The target was a CRM domain-containing protein from Lacticaseibacillus: MLTGKQKRFLRAQGNTLKPLVILGKNGLTPTLVQSVAAAIEAHELVKINLLPTTEDTPKAVGDYLVEAIGGLQVAQTIGHTVLVYKPAFNPDHRKLSVEVAKL

The starting binder was a nanobody, numbered sequentially along its chain: EVQLVESGGGLVQPGGSLRLSCAASGFPLRDAGYIGWVRRAPGKGEELVARLFLYNGKTYYADSVKGRFTISADISKNTAYLQMNSLRVEDTAVYYCARARYSSFDSSRSNIWGQGTLVTVSS

The predicted pose of the binder on its target:
């Protein structure tokens, strides 16, 4: 469970991230969800952008990912951006989550 | 182009069972996100009865039907189902199948709605 302090830290880390994917009319597909799962295991923080013209919302996309990927949490939904966080299962990948745990 | 067609409605006595079917065409059900059943009884608003998350099989049921209704899908037939057991008079409604890309079943253009099938529970 992310605290407000932990979320603020993650948002700061996310400000410089390039988005993994920009979602268009088709939204999240199982293949894109698999890509998110792989990227979040490797880097623990993933940014997803939505096209400004879509009716999909960052909240809806975030809720989908939380339900699809166990242990994933939403750090930010702002504008057309979803920032998601999950501590890596593999200890070799646990860098950001080590810092999050100190907060 | 994309379509949901419900079937299986009808007249049934209290305590009886019905199985509703929802055949999807124009898109593969495995990619649909969420499939669900919404009912509308005369003089009442819409009620989300059941929802299935096609990615991992997670389900939601309204408290009014929990334990009596089961939502399922057969990906090979591109069809979702609502098994309705122990039916009650208050289950009388038009049942709509709906697909939502995300968990919200609303009128957004990304959501697909069937035409509805009437279920009447009456002695």
């Amino acid at each position: 469970m992310l605290t407000g302090k932990q979320k603020r830290f993650l948002r700061a880390q996310g400000n410089t991230l390039k988005p993994l994917v920009i979602l268009g009319k088709n939204g999240l597909t199982p293949t894109l969800v698999q890509s998110v799962a792989a990227a979040i295991e490797a880097h623990e923080l993933v940014k997803i952008n939505l096209l400004p013209t879509t009716e999909d919302t960052p909240k809806a996309v975030g809720d989908y990912l939380v339900e699809a990927i166990g242990g994933l949490q939403v750090a930010q939904t702002i504008g057309h951006t979803v920032l998601v966080y999950k501590p890596a299962f593999n200890p070799d990948h646990r860098k950001l989550s080590v810092e999050v745990a100190k907060l | 182009e994309v379509q949901l067609v419900e079937s299986g409605g009808g007249l049934v006595q209290p305590g009886g069972s019905l199985r509703l079917s929802c055949a999807a065409s124009g898109f593969p059900l495995r990619d649909a996100g969420y499939i669900g059943w919404v009912r509308r009884a005369p003089g009442k608003g819409e009620e989300l009865v059941a929802r299935l998350f096609l990615y991992n099989g997670k389900t939601y049921y309204a408290d009014s039907v929990k334990g009596r209704f089961t939502i399922s899908a057969d990906i090979s037939k591109n069809t979702a189902y609502l098994q309705m057991n122990s039916l009650r008079v208050e289950d009388t409604a038009v049942y709509y199948c709906a697909r939502a890309r995300y968990s919200s079943f609303d009128s957004s253009r990304s959501n697909i709605w069937g035409q509805g099938t009437l279920v009447t529970v009456s002695s």

Every structure and effect on binding described here came from computation, not from experiment.

The first candidate was K58N+R101H+Y102F. Binder K58 had rested against target E67, R101 had formed a salt bridge with target D56, and Y102 had hydrogen-bonded to target D56 and L28. Predicted affinity was far lower, and no reliable bound arrangement emerged. Losing arginine's charge and tyrosine's hydroxyl beside an acidic residue may have contributed. The starting design remained the parent sequence.

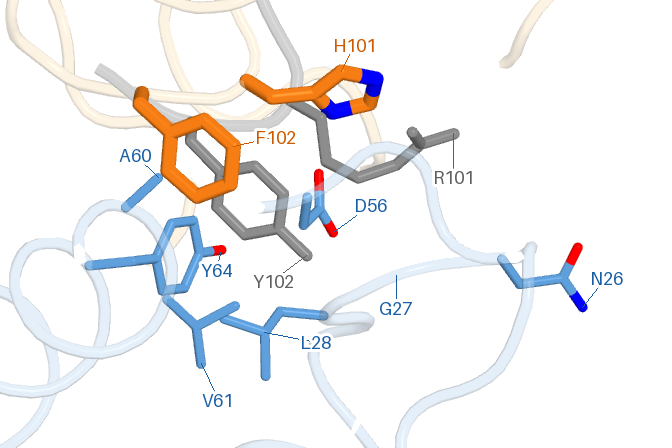
Y102F+R101H near target L28, D56 and Y64, with old side chains gray, new ones orange and target residues blue. The close-ups each come from a single predicted structure, whose polar contacts are dashed; the text follows the consensus of the predictions, so the two can differ.

Next came F53R+K58Y+R109K. Binder F53 had lain against target Y64, E67 and A68, K58 had touched target E67, and R109 had paired with target E55. This candidate was predicted to bind far worse and could not be placed with confidence. Arginine plausibly suited the helical surface around target Y64 less well than a nonpolar side chain.

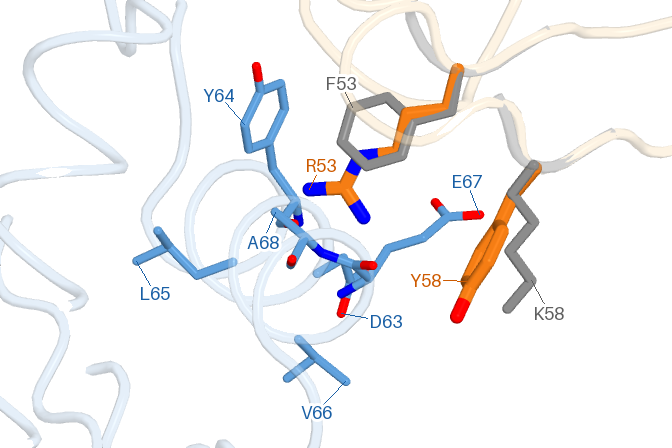
F53R+K58Y overlaid on the parent's pose, beside target Y64, E67 and A68.

In G33L+F53I+Y55L, binder G33 had only grazed target Y64, F53 had covered target Y64, E67 and A68, and Y55 had met target P30, V33 and A68. The changes were expected to enhance affinity and were carried forward. L33 reached target T29, P30 and Y64, adding a backbone hydrogen bond to the last. I53 retained target Y64 and E67, while L55 met target V33 and Q34. Filling the space beside glycine with a nonpolar side chain may have outweighed the loss of binder Y102's hydrogen bonds, though no change was tested alone.

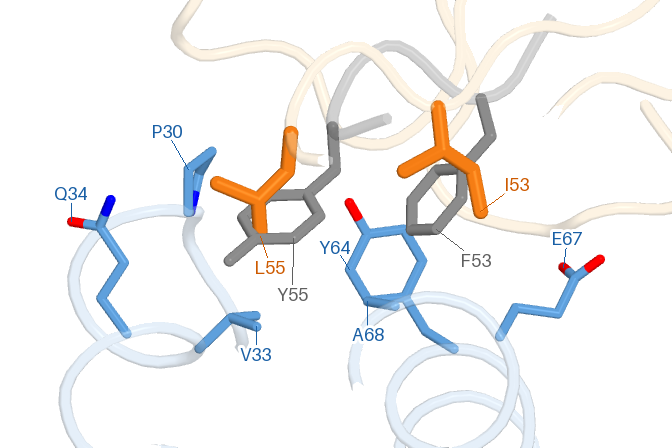
F53I+Y55L with target V33, Q34, Y64 and E67.

A32I+L33Y+I53W enlarged three binder side chains. A32 had brushed target P30, while L33 and I53 had both leaned on target Y64. The result was a much poorer predicted binder with no dependable pose. The added bulk may have been too much to fit around the target's tyrosine.

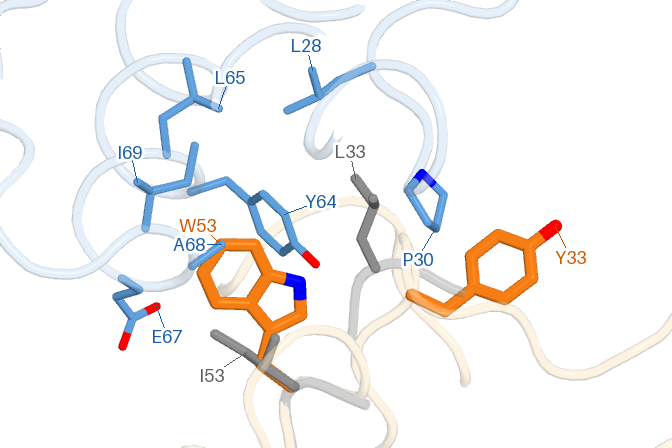
L33Y+I53W superimposed on the parent's pose, near target P30, Y64 and E67.

R51H+N56W altered two polar contacts: binder R51's salt bridge to target E67, and N56's hydrogen bonds to the target backbone at E67 and A68. Predicted affinity was much lower, and the binding geometry was unresolved. Histidine, shorter than arginine and mostly neutral, probably could not sustain the salt bridge, although tryptophan could also have been responsible.

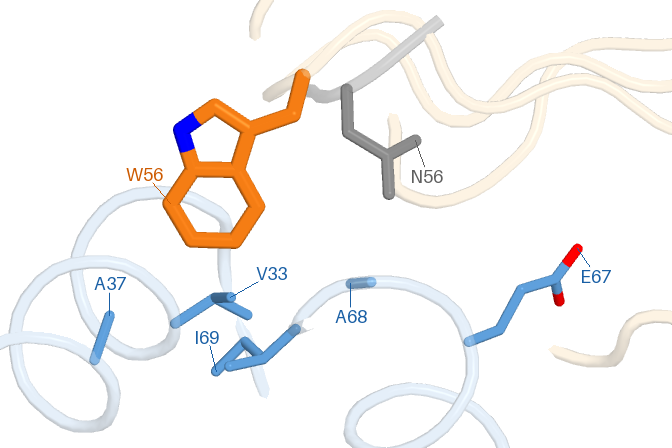
N56W beside target V33, E67 and A68.

R30Y+D31G+L33A lay within the binder's first recognition loop, CDR1. R30 and D31 had skimmed target P30, whereas L33 had nestled against target T29, P30 and Y64. The combination was expected to reduce affinity sharply and gave no trustworthy complex. Alanine likely left leucine's space unfilled, and glycine may have loosened the loop.

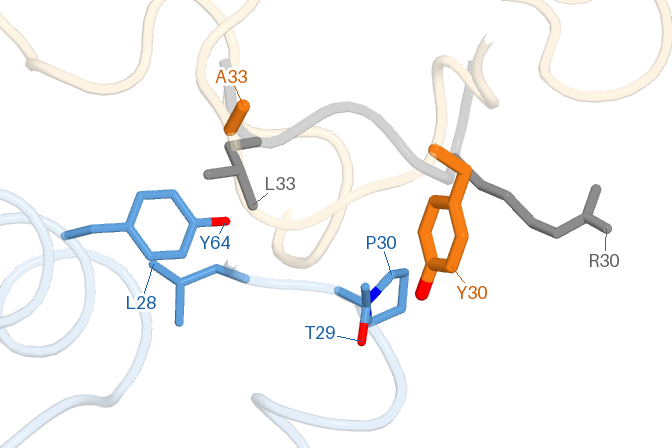
R30Y+L33A with target T29, P30 and Y64.

L29I+S103G+S108T involved binder residues with no lasting target contact, apart from S103's faint touch on target E67. This candidate was predicted to bind better and became the parent sequence. None of the new residues steadily engaged the target, so contacts did not explain the gain.

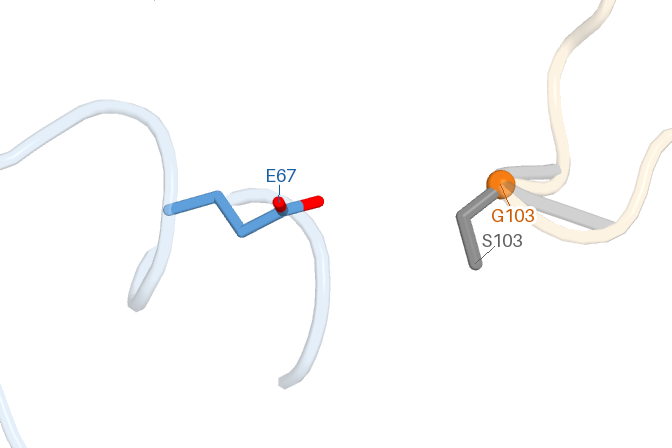
S103G near target E67.

Before Y34F+L55I+S110K, binder Y34 had touched target Y64 and hydrogen-bonded to target E67, L55 had met target V33 and Q34, and S110 had grazed target E55. Predicted affinity was far lower. F34 kept the ring contact without the hydrogen bond, I55 kept only target V33, and K110 formed a salt bridge with target E55. Binder L33 and R101 each lost a hydrogen bond too. The new charge pair apparently could not offset these scattered losses.

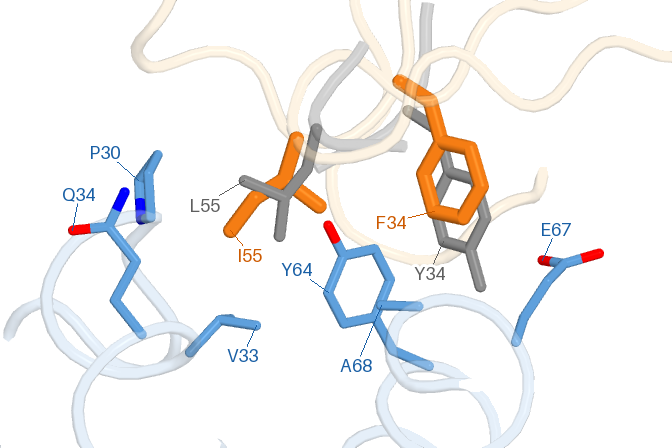
Y34F+L55I beside target V33, Q34, Y64 and E67.

Y102G+D106K changed the binder's CDR3, where Y102 by then rested only on target A60 and D106 had no stable partner. It gave a better predicted binder and was adopted as the parent sequence. Neither new residue held a contact, and binder L33 lost its touch on target P30 and its hydrogen bond to target Y64. The contacts offered no explanation, although added positive charge might have suited this acidic site.

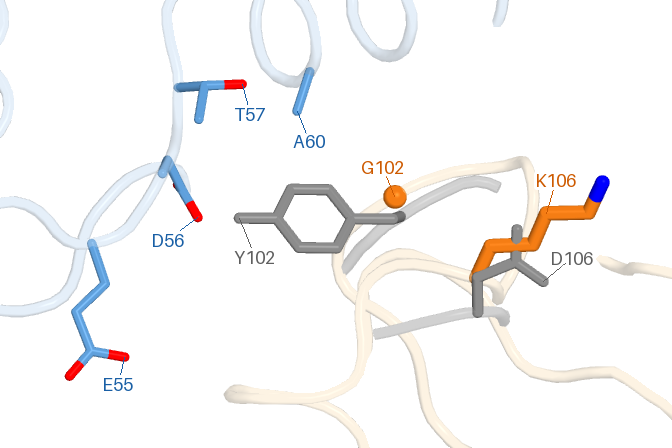
Y102G+D106K with target E55, D56 and A60.

In L33M+Y34I+L55Y, binder L33 had contacted target L28, T29 and Y64, Y34 had also met target Y64, and L55 had met target V33. The candidate was predicted to bind much worse. Yet all those contacts persisted, with M33 adding target P30 and Y55 adding target A68. The contacts left the decline unexplained, though isoleucine may have been a poor substitute for the flat ring of Y34.

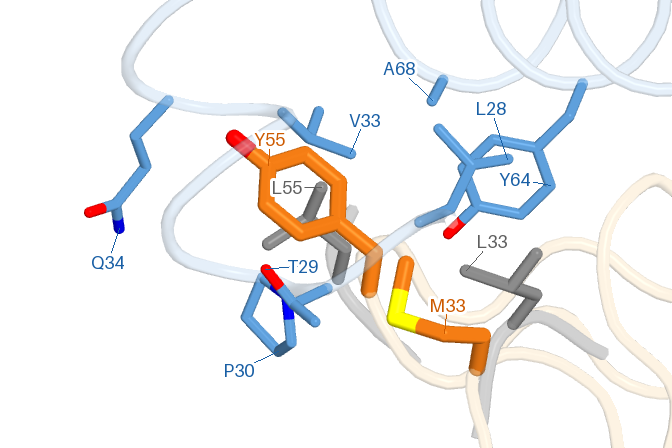
L33M+L55Y among target P30, V33, Y64 and A68.

R109K+S110F+N111D lay at the interface's edge, where binder R109 and S110 had lightly touched target E55 and N111 had no regular partner. The changes were expected to reduce affinity greatly. None of the replacements engaged the target steadily, and binder R101 lost its salt bridge to target D56 and its hydrogen bond to target L28. The damage may therefore have been indirect, passed along the loop.

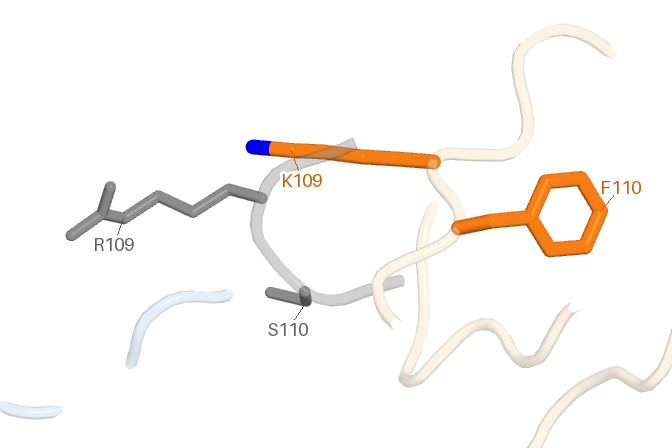
R109K+S110F with the parent laid onto the new pose and no target residue close enough to draw.

G103A+R109K+S110F repeated the two changes near target E55 and added a methyl group at binder G103, which had made no sustained contact. Predicted affinity was again far lower. A103 reached target L28, A60 and V61, its backbone bonded to target D56, and K109 paired with target E55. However, binder R101 lost the same two interactions as before, suggesting that they were worth more than the additions.

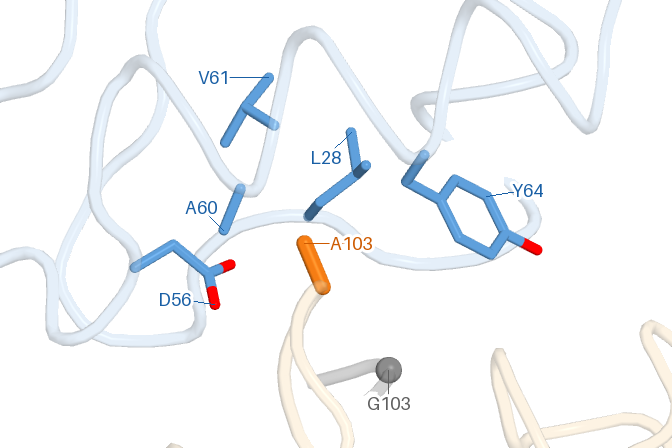
G103A near target L28, D56, A60 and V61, with the parent laid onto the new pose.

With R30Y+I53W+R101V, binder R30 had brushed target P30, I53 had lain against target Y64 and E67, and R101 had bonded to target N26, L28 and D56. This was a far poorer predicted binder, without a credible pose. Valine could supply neither arginine's charge nor its side-chain hydrogen bonds, a likely cost, though both other changes had also appeared in unfavorable candidates.

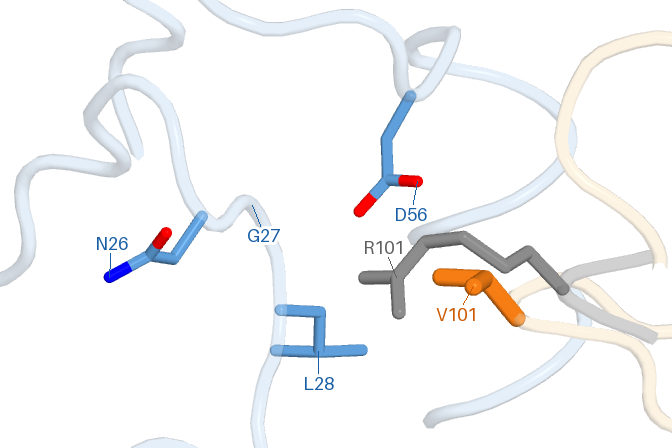
R101V overlaid on the parent's pose, beside target N26, L28 and D56.

L33F+Y34V+S110M replaced two binder residues that had pressed against target Y64, along with S110, which had scarcely reached target E55. It was predicted to bind far worse, and its placement was uncertain. Enlarging one neighbor while shrinking the other may have spoiled the fit around the target's ring.

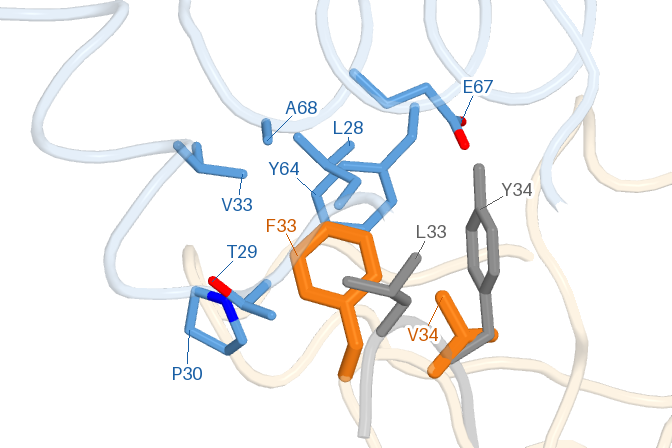
L33F+Y34V superimposed on the parent's pose, near target L28, P30 and Y64.

In I53L+L55F+N56D, binder I53 had met target Y64 and E67, L55 had met target V33, and N56 had hydrogen-bonded to the target backbone at E67 and A68. Predicted affinity was much lower. L53 and F55 broadened their contacts, but the new aspartate only grazed target A68. Unlike asparagine, aspartate has no amide to donate hydrogen bonds, and its charge was probably unwelcome near target E67.

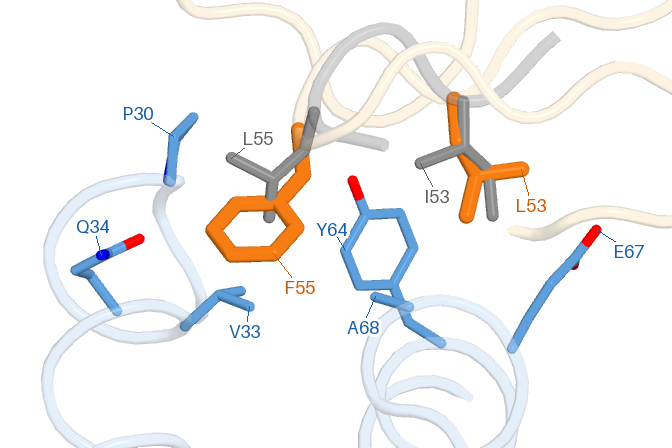
I53L+L55F with target V33, Q34, Y64 and A68.

L33Y+I53F+L55Y put aromatic rings where binder L33 and I53 had touched target Y64 and L55 had touched target V33. The candidate was a poorer predicted binder, though not drastically so. Y33 hydrogen-bonded to target L28 and D56, and F53 and Y55 both reached target A68. Meanwhile, binder Y34 left target Y64, and N56 lost its hydrogen bond to target A68. The rings seemingly gained contacts at their neighbors' expense.

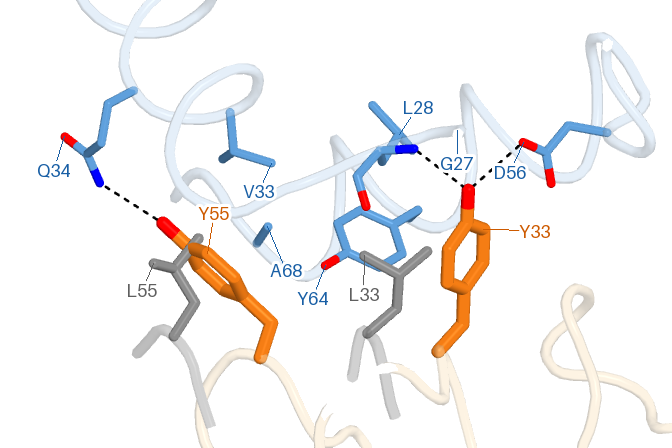
L33Y+L55Y among target L28, V33, D56 and Y64.

L55I+N56Y changed the binder's contact with target V33 and its hydrogen bonds to the target backbone at E67 and A68. Predicted affinity was about the same, and the parent sequence was retained. I55 met target P30, V33 and Q34, while Y56 rested on target A68 without those bonds. Wider packing and a restored hydrogen bond from binder L33 to target Y64 may have compensated.

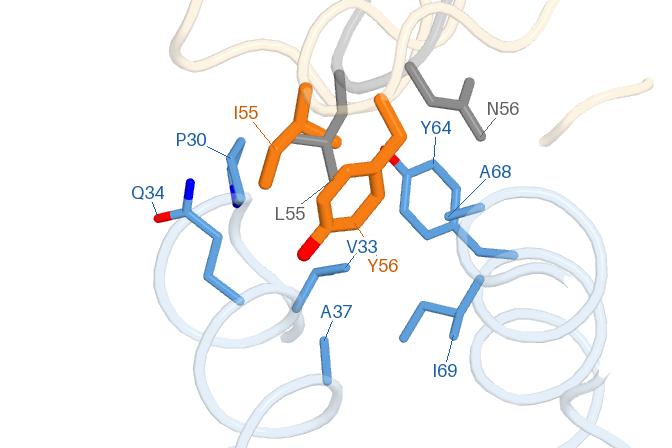
L55I+N56Y beside target P30, V33, Q34 and A68.

Before R30F+R51N+N56D, binder R30 had skimmed target P30, R51 had paired with target E67, and N56 had bonded to the adjoining target backbone. The changes were expected to reduce affinity severely, and no convincing complex was found. Removing two positive charges while adding a negative one likely worked against this acidic surface.

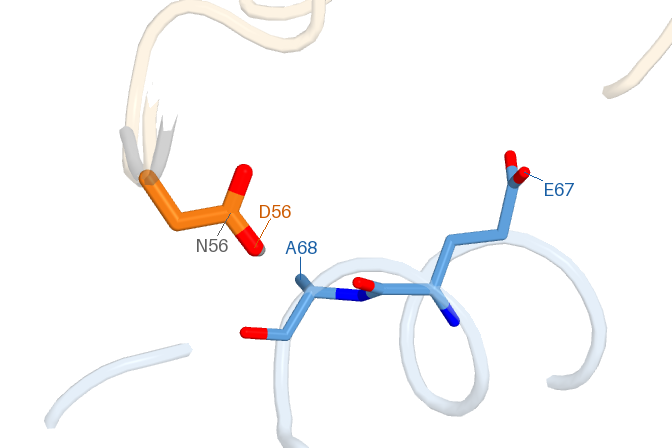
N56D overlaid on the parent's pose, near target E67 and A68.

R30K+L52I+T108S made conservative swaps where binder R30 had brushed target P30 and the other two had no persistent contact. It was predicted to bind about equally well and was not kept. K30 still only grazed target P30, and I52 and S108 remained unengaged, consistent with these positions tolerating similar side chains.

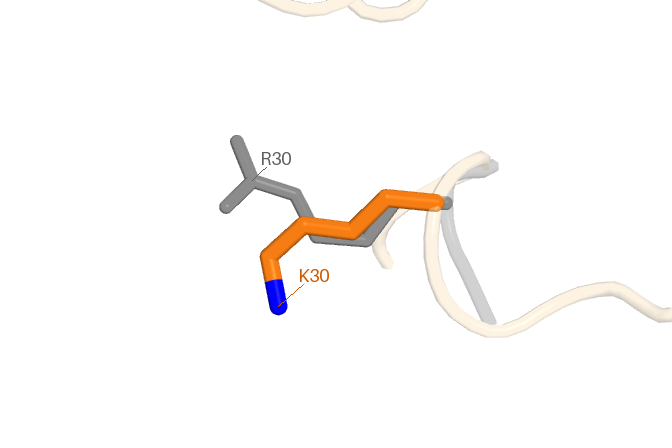
R30K, with no target residue near enough to be shown.

The best design overall was thus the parent sequence carrying L29I+G33L+F53I+Y55L+Y102G+S103G+D106K+S108T. It was predicted to bind far better than the starting nanobody, with moderate confidence in the modelled interface.

Its sequence was: EVQLVESGGGLVQPGGSLRLSCAASGFPIRDALYIGWVRRAPGKGEELVARLILLNGKTYYADSVKGRFTISADISKNTAYLQMNSLRVEDTAVYYCARARGGSFKSTRSNIWGQGTLVTVSS

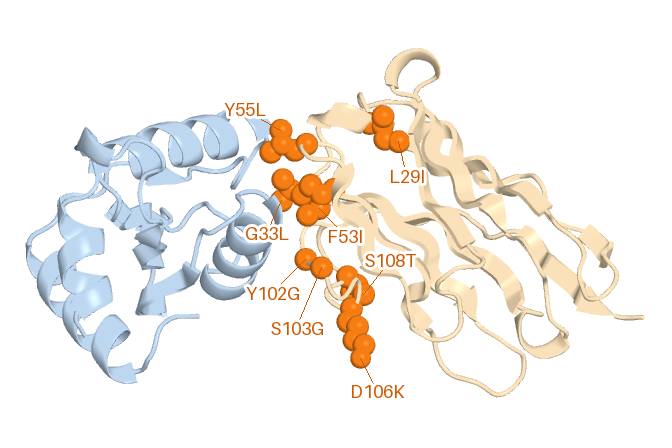
The final complex, with the target pale blue, the binder pale orange and side chains differing from the start as orange spheres.

Taken together, the predictions favored a nonpolar patch supported by positive charges. Medium-sized aliphatic side chains suited the patch: binder L33 against target L28, T29 and Y64, I53 against target Y64 and E67, and L55 against target V33. Binder Y34 added a ring beside target Y64, and every candidate replacing it had far lower predicted affinity. The same held for binder R51, which paired with target E67, and R101, which paired with target D56 and bonded to the target backbone at N26 and L28. Binder K58 also rested on target E67, while N56 bonded to the nearby backbone, although tyrosine was tolerated at position 56 alongside L55I.

Because changes always came in groups, these preferences remained inferences. The predictions favored avoiding aspartate at binder position 56, several bulky rings at once in the nonpolar patch, and CDR3 changes that disturbed R101, even when they brought new contacts.